Design review of a nanobody against the group-specific protein from Bacillus

Target, the Bacillus group-specific protein: MKLYFKDIHLGDISNANGDGFWMYGDINFTNNISDFKEFLNKMVDENNPSLDDVNPILLDENNWFVSKNDQLEGIGIPAVYFDSNEIEWRWR

Starting nanobody, numbered sequentially along the chain: EVQLQASGGGFVQPGGSLRLSCAASGYTGGIRAIGWFRQAPGKEREFVSAIIWYVGDETYYADSVKGRFTISRDNSKNTVYLQMNSLRAEDTATYYCAPGYLRGLRNFGSNPGYWGQGTQVTVSS

This is the structural model for those sequences.
Amino acid sequence: MKLYFKDIHLGDISNANGDGFWMYGDINFTNNISDFKEFLNKMVDENNPSLDDVNPILLDENNWFVSKNDQLEGIGIPAVYFDSNEIEWRWR
Amino acid sequence: EVQLQASGGGFVQPGGSLRLSCAASGYTGGIRAIGWFRQAPGKEREFVSAIIWYVGDETYYADSVKGRFTISRDNSKNTVYLQMNSLRAEDTATYYCAPGYLRGLRNFGSNPGYWGQGTQVTVSS
Repeated sequence: MKLYFKDIHLGDISNANGDGFWMYGDINFTNNISDFKEFLNKMVDENNPSLDDVNPILLDENNWFVSKNDQLEGIGIPAVYFDSNEIEWRWR
Repeated sequence: EVQLQASGGGFVQPGGSLRLSCAASGYTGGIRAIGWFRQAPGKEREFVSAIIWYVGDETYYADSVKGRFTISRDNSKNTVYLQMNSLRAEDTATYYCAPGYLRGLRNFGSNPGYWGQGTQVTVSS
């Protein structure tokens, strides 16, 4: 599986699994991730930082995808953990 | 450490309604979900409903309660509600609420964390 924002490849997902609420897996990032890292860190920050200064296109769920068998499937905004190279997401 | 308090249980006739509350206090940082679970005498705890808030609120229901129960959250308070309508004898149980965290959402339904005291719901004629 591969993580996309619009047509931008952000990483390769392996060991994907799910218990019926959210999917999870390991992620190996592409160089494109660097422009998204600050945003994705905010999304999982337990202090719930303000999103008022975030580019609203990043907050649009319709821009986030996971490819499965070369088919793009819509997801919610993923929870990405750079300290452990892990990802969680829900299907739209 | 977070403290969760379940309340609102009682005795009700079949077809009746109750509203349960789960109030969170103490350190609530990192909580992204609250779930309701129930346990009848001699049975295992089972998942009832959950609300997860990551970007927006998402709700989940066990098949046995879909269409009858509604979970909601008070955004101005750390309180989650379970509106239980069309109650049946099979809904009789002690109801517990539990917190869920990012990285733990994959296992939320099976996580044995702190549950607090439950609230008794008894549905009988």

All structures and binding outcomes described here are computational predictions, and none has been measured.

The first step, V55A, ranked far worse than the starting design, which served as the initial reference. Val55 in the binder's CDR2 had rested against the target's Ile77, and with alanine there the complex could not be modelled reliably. Alanine lacks valine's two branching methyl groups, so this small hydrophobic contact probably helped to seat the loop.

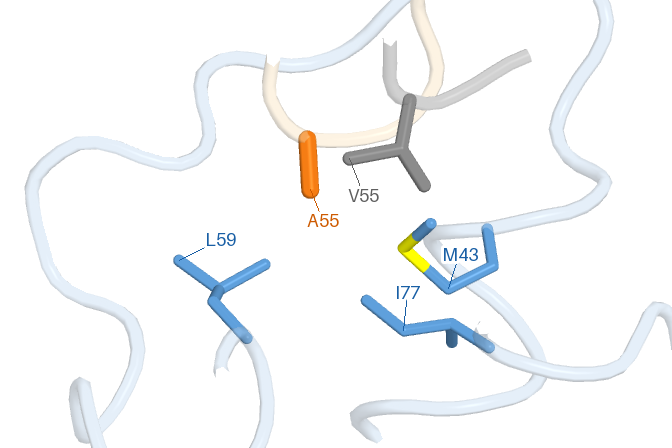
V55A beside target Met43, Leu59 and Ile77, with the old side chain in gray, the new one in orange and target residues in blue. Dashes in these pictures mark polar contacts in a single prediction; the text follows the consensus of the predictions, so the two can differ.

I52M with Y54K was strongly disfavored by the calculation. In CDR2, Ile52 had touched target Phe21, while Tyr54 lay among target Trp22, Met43, Ile77, Pro78 and Ala79 and hydrogen-bonded to the backbone of the last two. The variant had no dependable placement. Putting a charged lysine in that largely nonpolar pocket was a likely cost, although the methionine may have contributed.

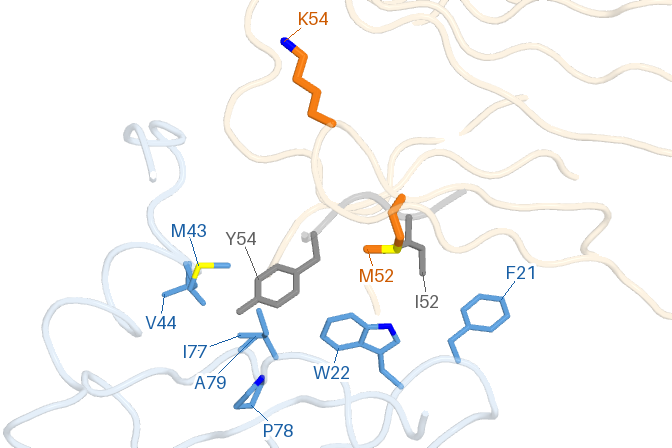
I52M and Y54K overlaid on the reference pose, near target Phe21, Trp22, Met43 and Pro78.

G30L, in CDR1, ranked about level with the reference and was not kept. Gly30 had only grazed target Glu46, whereas leucine reached target Met43, Pro49 and Leu51. The binder shifted, giving its Tyr27 and Tyr54 new contacts, but its Arg32 lost hydrogen bonds to target Asp45 and Asn48, and its Phe47 left target Phe21. The gains and losses appear to have cancelled.

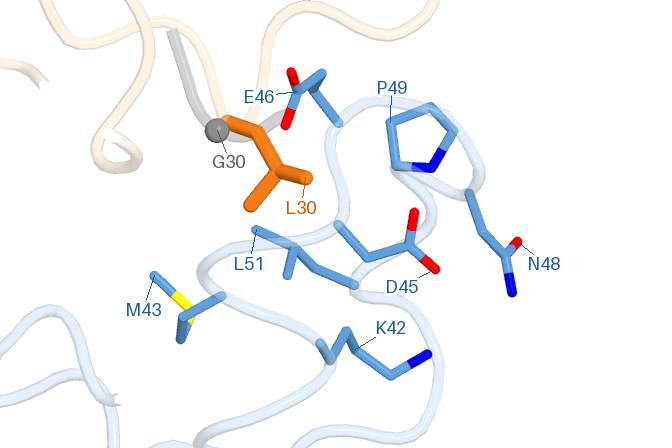
G30L near target Met43, Glu46, Pro49 and Leu51, with the old binder overlaid on the new pose.

The pair E58T and L102Q underperformed badly in silico. Glu58 in CDR2 had formed a salt bridge with target Arg90, despite lying near the like-charged target Glu61. Leu102 in CDR3 had leaned on target Val44 and Tyr81. No convincing complex emerged once the charge was removed and the hydrophobic side chain made polar, and either change could have been responsible.

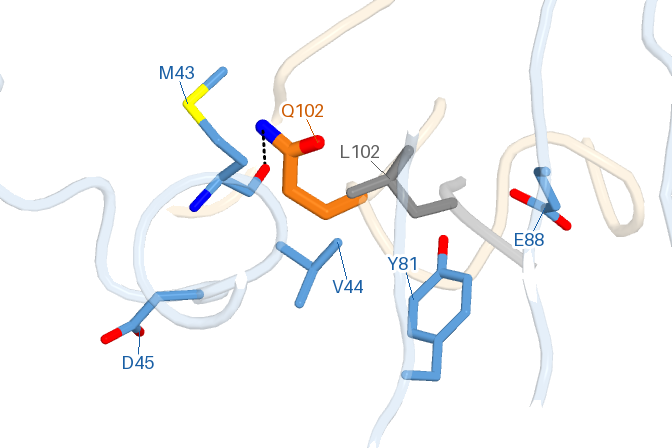
L102Q with target Met43, Val44 and Tyr81.

With L102A and R103H, the modelled interaction became much weaker. Arg103 in CDR3 had made salt bridges to target Asp83 and Glu86, a hydrogen bond to Ser84, and backbone hydrogen bonds to Tyr81 and Glu88, while also lying against the Tyr81 ring. Histidine is shorter and mostly neutral, a poor match for this acidic patch, and alanine offers little of the neighboring leucine's surface. Both losses may explain why the binder's position became uncertain.

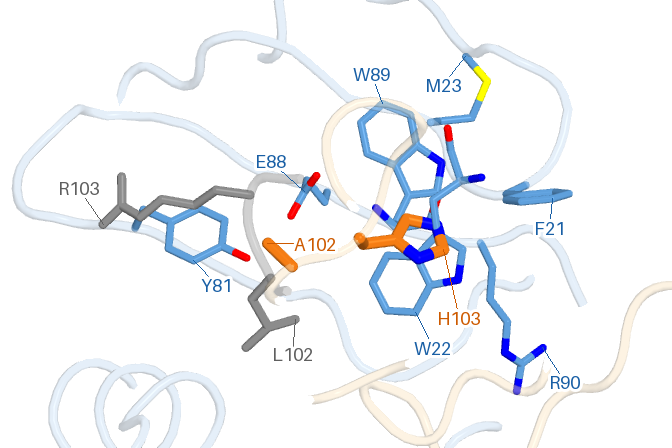
L102A and R103H superimposed on the reference pose, with target Trp22, Tyr81 and Glu88.

G29K with L102Y also ranked far below the reference, and gave no trustworthy pose. Gly29 in CDR1 had been at the margin of the interface, just reaching target Glu46. Tyrosine may have been too bulky for the leucine's place beside target Val44 and Tyr81, but replacing a flexible glycine could also have disturbed CDR1.

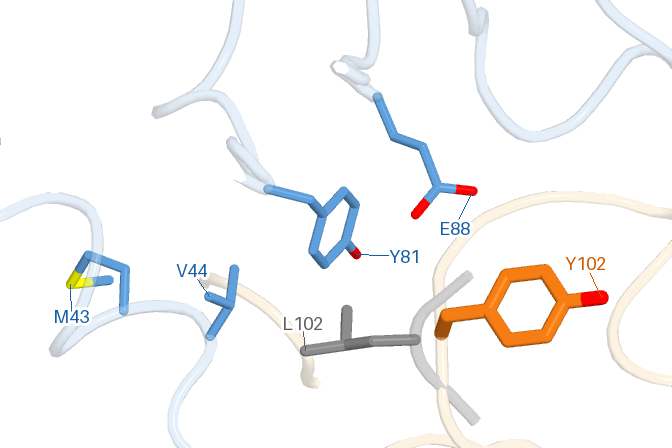
L102Y placed on the reference pose, beside target Val44, Tyr81 and Glu88.

The variant carrying Y54G and L102V was expected to be a much weaker binder. Glycine removed the whole side chain that had filled the target pocket between Trp22, Met43 and Pro78, and valine shortened the binder's reach toward target Val44 and Tyr81. Two hydrophobic contacts were thus trimmed at once, which plausibly accounts for the lack of a well-defined complex.

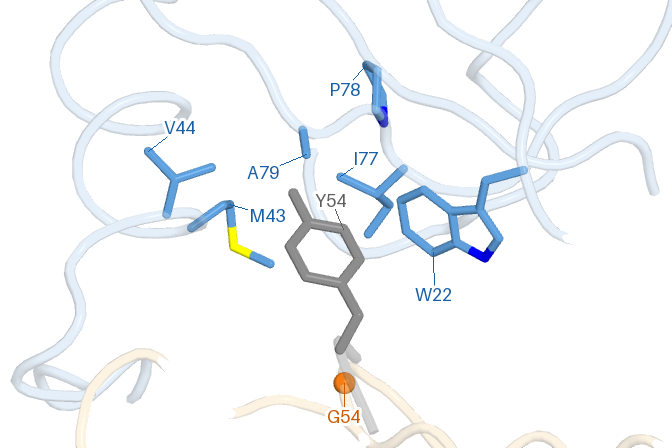
Y54G overlaid on the reference pose, among target Trp22, Met43, Pro78 and Ala79.

The calculation heavily disfavored Y27F with R103M and could not place the variant with confidence. Tyr27 in CDR1 had made only a glancing contact with target Glu46, so suspicion fell mainly on position 103. Methionine retains much of arginine's length but cannot form its salt bridges to target Asp83 and Glu86. The two substitutions were not separated, however.

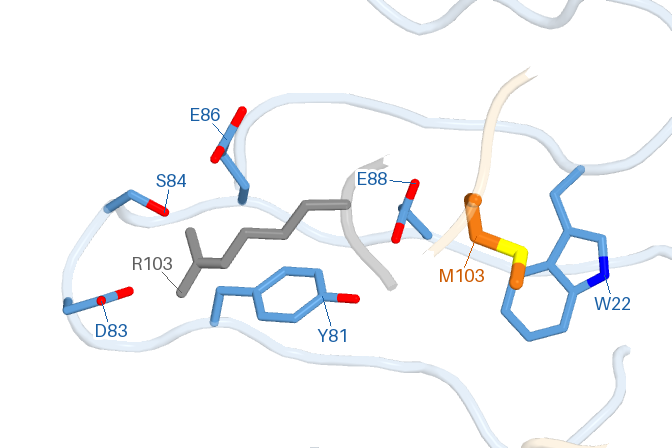
R103M on the reference pose, with target Tyr81, Asp83, Ser84, Glu86 and Glu88.

G30A with R106N ranked far worse. Arg106 in CDR3 had lain against target Tyr24 and paired with Glu86 and Glu88, and the variant showed no reliable binding mode. Since binder position 30 had already tolerated leucine, the likelier cause was the short, neutral asparagine, which cannot balance those acidic side chains.

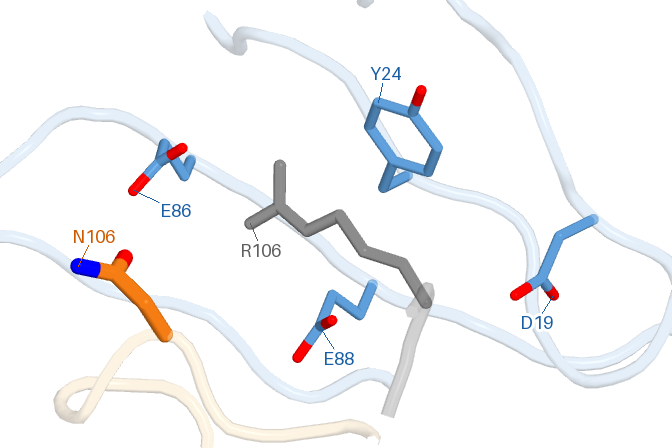
R106N superimposed on the reference pose, near target Asp19, Tyr24, Glu86 and Glu88.

I31L in CDR1 and D57E in CDR2 together outperformed the starting design in silico, and this variant became the reference. Neither position held a steady contact with the target before or after. Elsewhere, the backbones of binder Gly104 and Leu105 gained hydrogen bonds to target Glu88, while binder Arg106 lost its salt bridge to target Glu86. These conservative substitutions may have acted indirectly on how the loops sat, and neither can be credited alone.

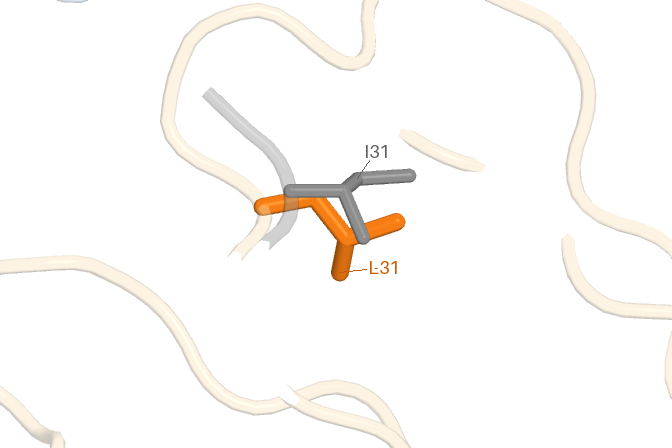
I31L, with no target residue close enough to be drawn.

Adding G56Y and E58S strengthened the modelled interaction, and both were carried forward. Gly56 in CDR2 had made no lasting contact, but tyrosine lay against target Glu61 and hydrogen-bonded to the backbone of target Leu59. Ser58 gave up the salt bridge to target Arg90 and hardly reached that residue, and binder Arg103 lost its bridge to target Glu86. The new tyrosine contacts, perhaps helped by less negative charge near an acidic target, seem to have outweighed both losses.

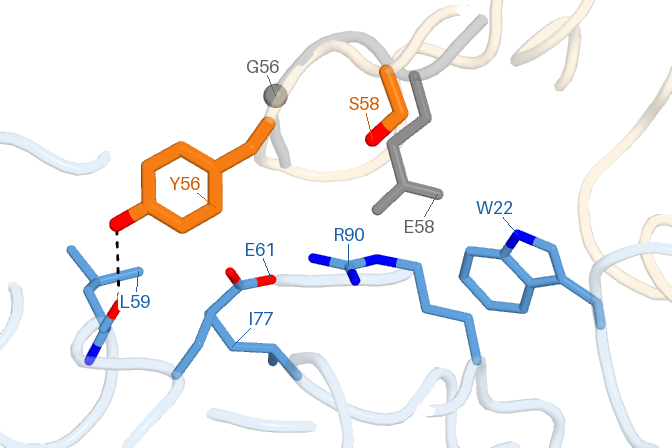
G56Y and E58S with target Leu59, Glu61 and Arg90.

Against this new reference, L102Y with R103I ranked far worse and yielded no credible complex. The larger ring again replaced leucine beside target Val44 and Tyr81. Isoleucine, branched and nonpolar, could not reproduce arginine's salt bridge to target Asp83 or its hydrogen bond to Ser84. Crowding and lost polar contacts were both plausible causes.

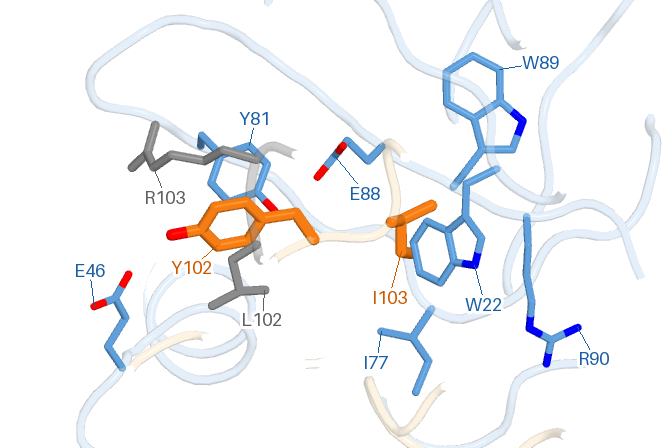
L102Y and R103I overlaid on the reference pose, with target Trp22, Tyr81 and Glu88.

G30E with G104S was disfavored by a wide margin. The binder shifted, and Glu30 met target Ser50, where glycine had only skimmed Glu46. In CDR3, Ser104 made marginal contact with target Ala79 and Glu88 in place of glycine's backbone hydrogen bond to Glu88. The backbone bonds from binder Arg103 and Leu105 to the target disappeared too. This suggests that the turn needed glycine's small size or flexibility, though the added charge in CDR1 may also have mattered.

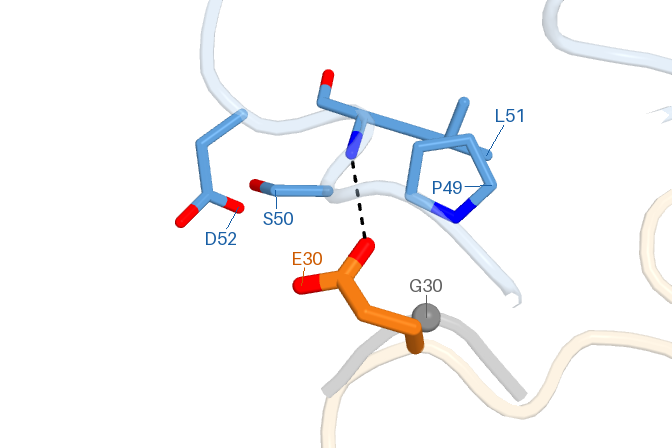
G30E near target Pro49, Ser50, Leu51 and Asp52, with the old binder overlaid on the new pose.

The single substitution Y54V made the modelled interaction far weaker. Tyrosine had contacted target Trp22, Met43, Pro78 and Ala79 and hydrogen-bonded to the Pro78 backbone, whereas valine merely brushed Met43. New contacts from binder Tyr60 to target Arg90 and from binder Phe108 to target Phe21 did not compensate. This step isolated position 54 and indicated that a small hydrophobic side chain was not enough. The pocket apparently called for the ring's reach, its hydroxyl, or both.

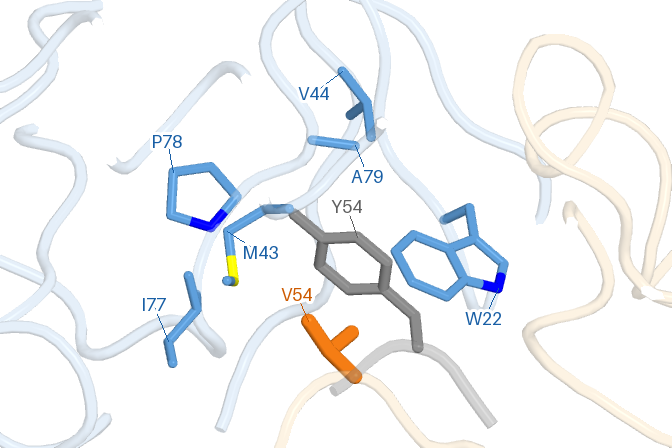
Y54V among target Trp22, Met43, Pro78 and Ala79.

Y101L, in CDR3, ranked far better and became the reference. Neither tyrosine nor leucine steadily touched the target. Elsewhere, binder Tyr27 settled against target Glu46, binder Tyr60 hydrogen-bonded to target Arg90, and binder Phe108 met target Phe21, while binder Ile52 left target Trp22. Leucine may have let CDR3 sit more comfortably. However, the Tyr60 and Phe108 contacts had also appeared with Y54V, so the contacts do not readily explain so large a gain.

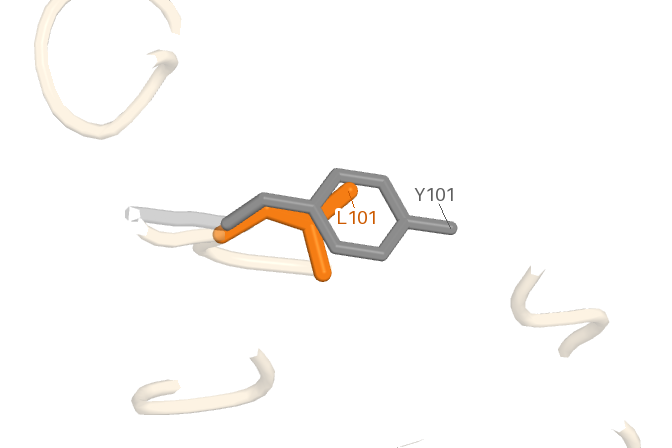
Y101L, with no target residue near enough to be shown.

R103T on its own greatly underperformed that reference in silico. Arginine had held target Tyr81, Asp83 and Glu88, but the variant adopted a different pose. Thr103 lay among target Met43, Ile77, Pro78 and Ala79 and hydrogen-bonded to the Met43 backbone, in the area binder Tyr54 had occupied. The long, positive side chain therefore seems to have helped set the orientation of the whole binder.

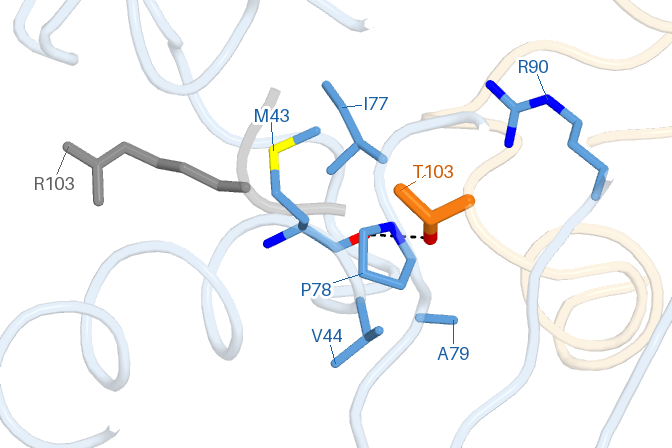
R103T with target Met43, Ile77, Pro78 and Ala79, the old binder superimposed on the new pose.

Y27T with R103I was predicted to bind much more weakly, and its placement was uncertain. By this stage binder Tyr27 both rested on and hydrogen-bonded to target Glu46, which the shorter threonine would struggle to reach. Isoleucine again removed the charge facing target Asp83, in keeping with the other losses at position 103, though both substitutions may have contributed.

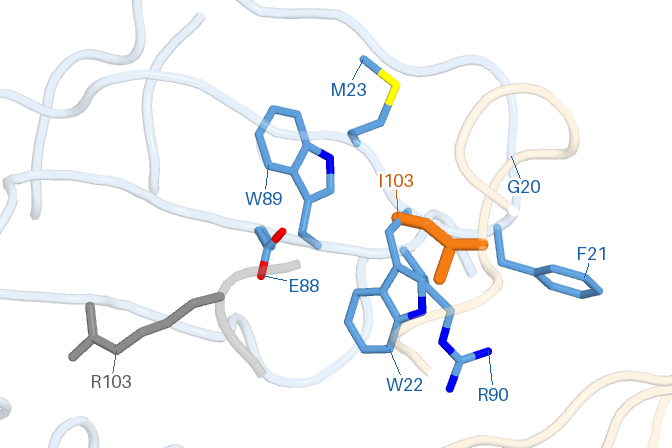
R103I on the reference pose, near target Phe21, Trp22, Glu88 and Arg90.

V55P with Y56R ranked far below the reference. Pro55 contacted target Met43 and Leu59 instead of Ile77. Arg56 scarcely reached Leu59 and kept neither tyrosine's hydrogen bond there nor its contact with target Glu61. Despite some new contacts elsewhere, binder Tyr54 lost its hold on target Trp22 and the Pro78 backbone. The pair probably reshaped CDR2 enough to unseat that neighboring tyrosine.

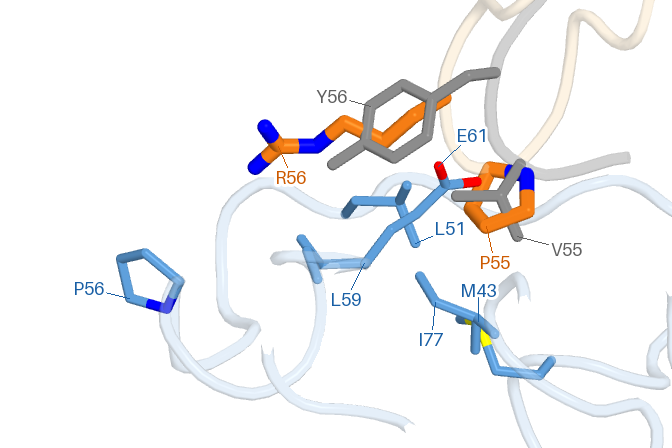
V55P and Y56R with target Met43, Leu59, Glu61 and Ile77.

Y54D with R103S was strongly disfavored, with no dependable model of the complex. Aspartate offered a short, charged group to the nonpolar pocket around target Trp22 and Met43, and serine could not form a salt bridge with target Asp83. Each position had already proved sensitive on its own, so both losses probably counted.

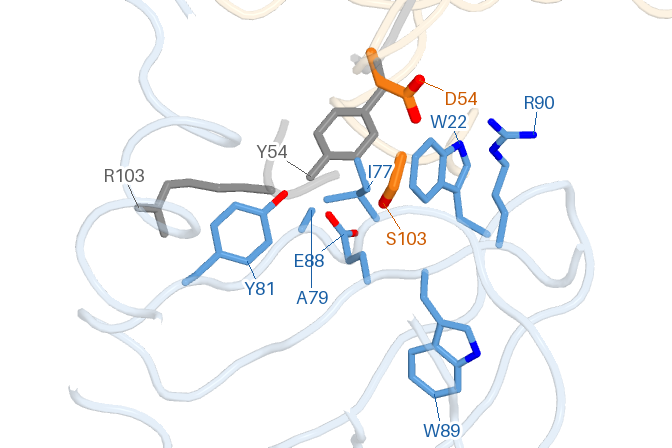
Y54D and R103S overlaid on the reference pose, with target Trp22, Ala79, Tyr81 and Glu88.

The best design overall carried I31L, G56Y, D57E, E58S and Y101L. It ranked far better than the start, and its interface was predicted with confidence.

Final nanobody: EVQLQASGGGFVQPGGSLRLSCAASGYTGGLRAIGWFRQAPGKEREFVSAIIWYVYESTYYADSVKGRFTISRDNSKNTVYLQMNSLRAEDTATYYCAPGLLRGLRNFGSNPGYWGQGTQVTVSS

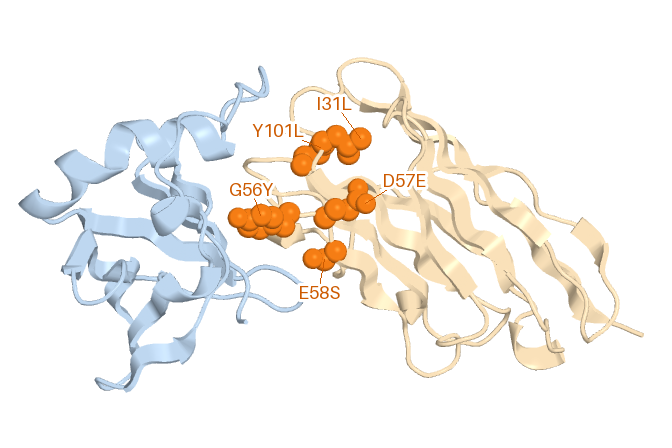
The final complex, with the target in pale blue, the binder in pale orange and the side chains that differ from the start as orange spheres.

For this target, the predictions favored a binder built around Tyr54 and Arg103. Position 54 was best served by an aromatic side chain that filled the pocket of target Trp22, Met43, Pro78 and Ala79 and hydrogen-bonded to its backbone, supported by Val55 against target Ile77. Position 103 called for a long, positive side chain lying on target Tyr81 and reaching Asp83. Paired substitutions suggested, less firmly, keeping the binder's Leu102 against target Val44, Gly104 in the CDR3 turn and Arg106 paired with target Glu88. In the final model, the binder's Phe47, Ala50, Ile52, Tyr60 and Phe108 also formed a hydrophobic surround for target Phe21, though none of them was tested alone.

The predicted gains came from around this core: Tyr56 together with Ser58, the conservative pair Leu31 and Glu57, and Leu101, which had no steady target contact. The calculations argued against shrinking or charging position 54, trimming Val55, removing either CDR3 arginine, or disturbing the backbone hydrogen bonds from CDR3 to target Glu88.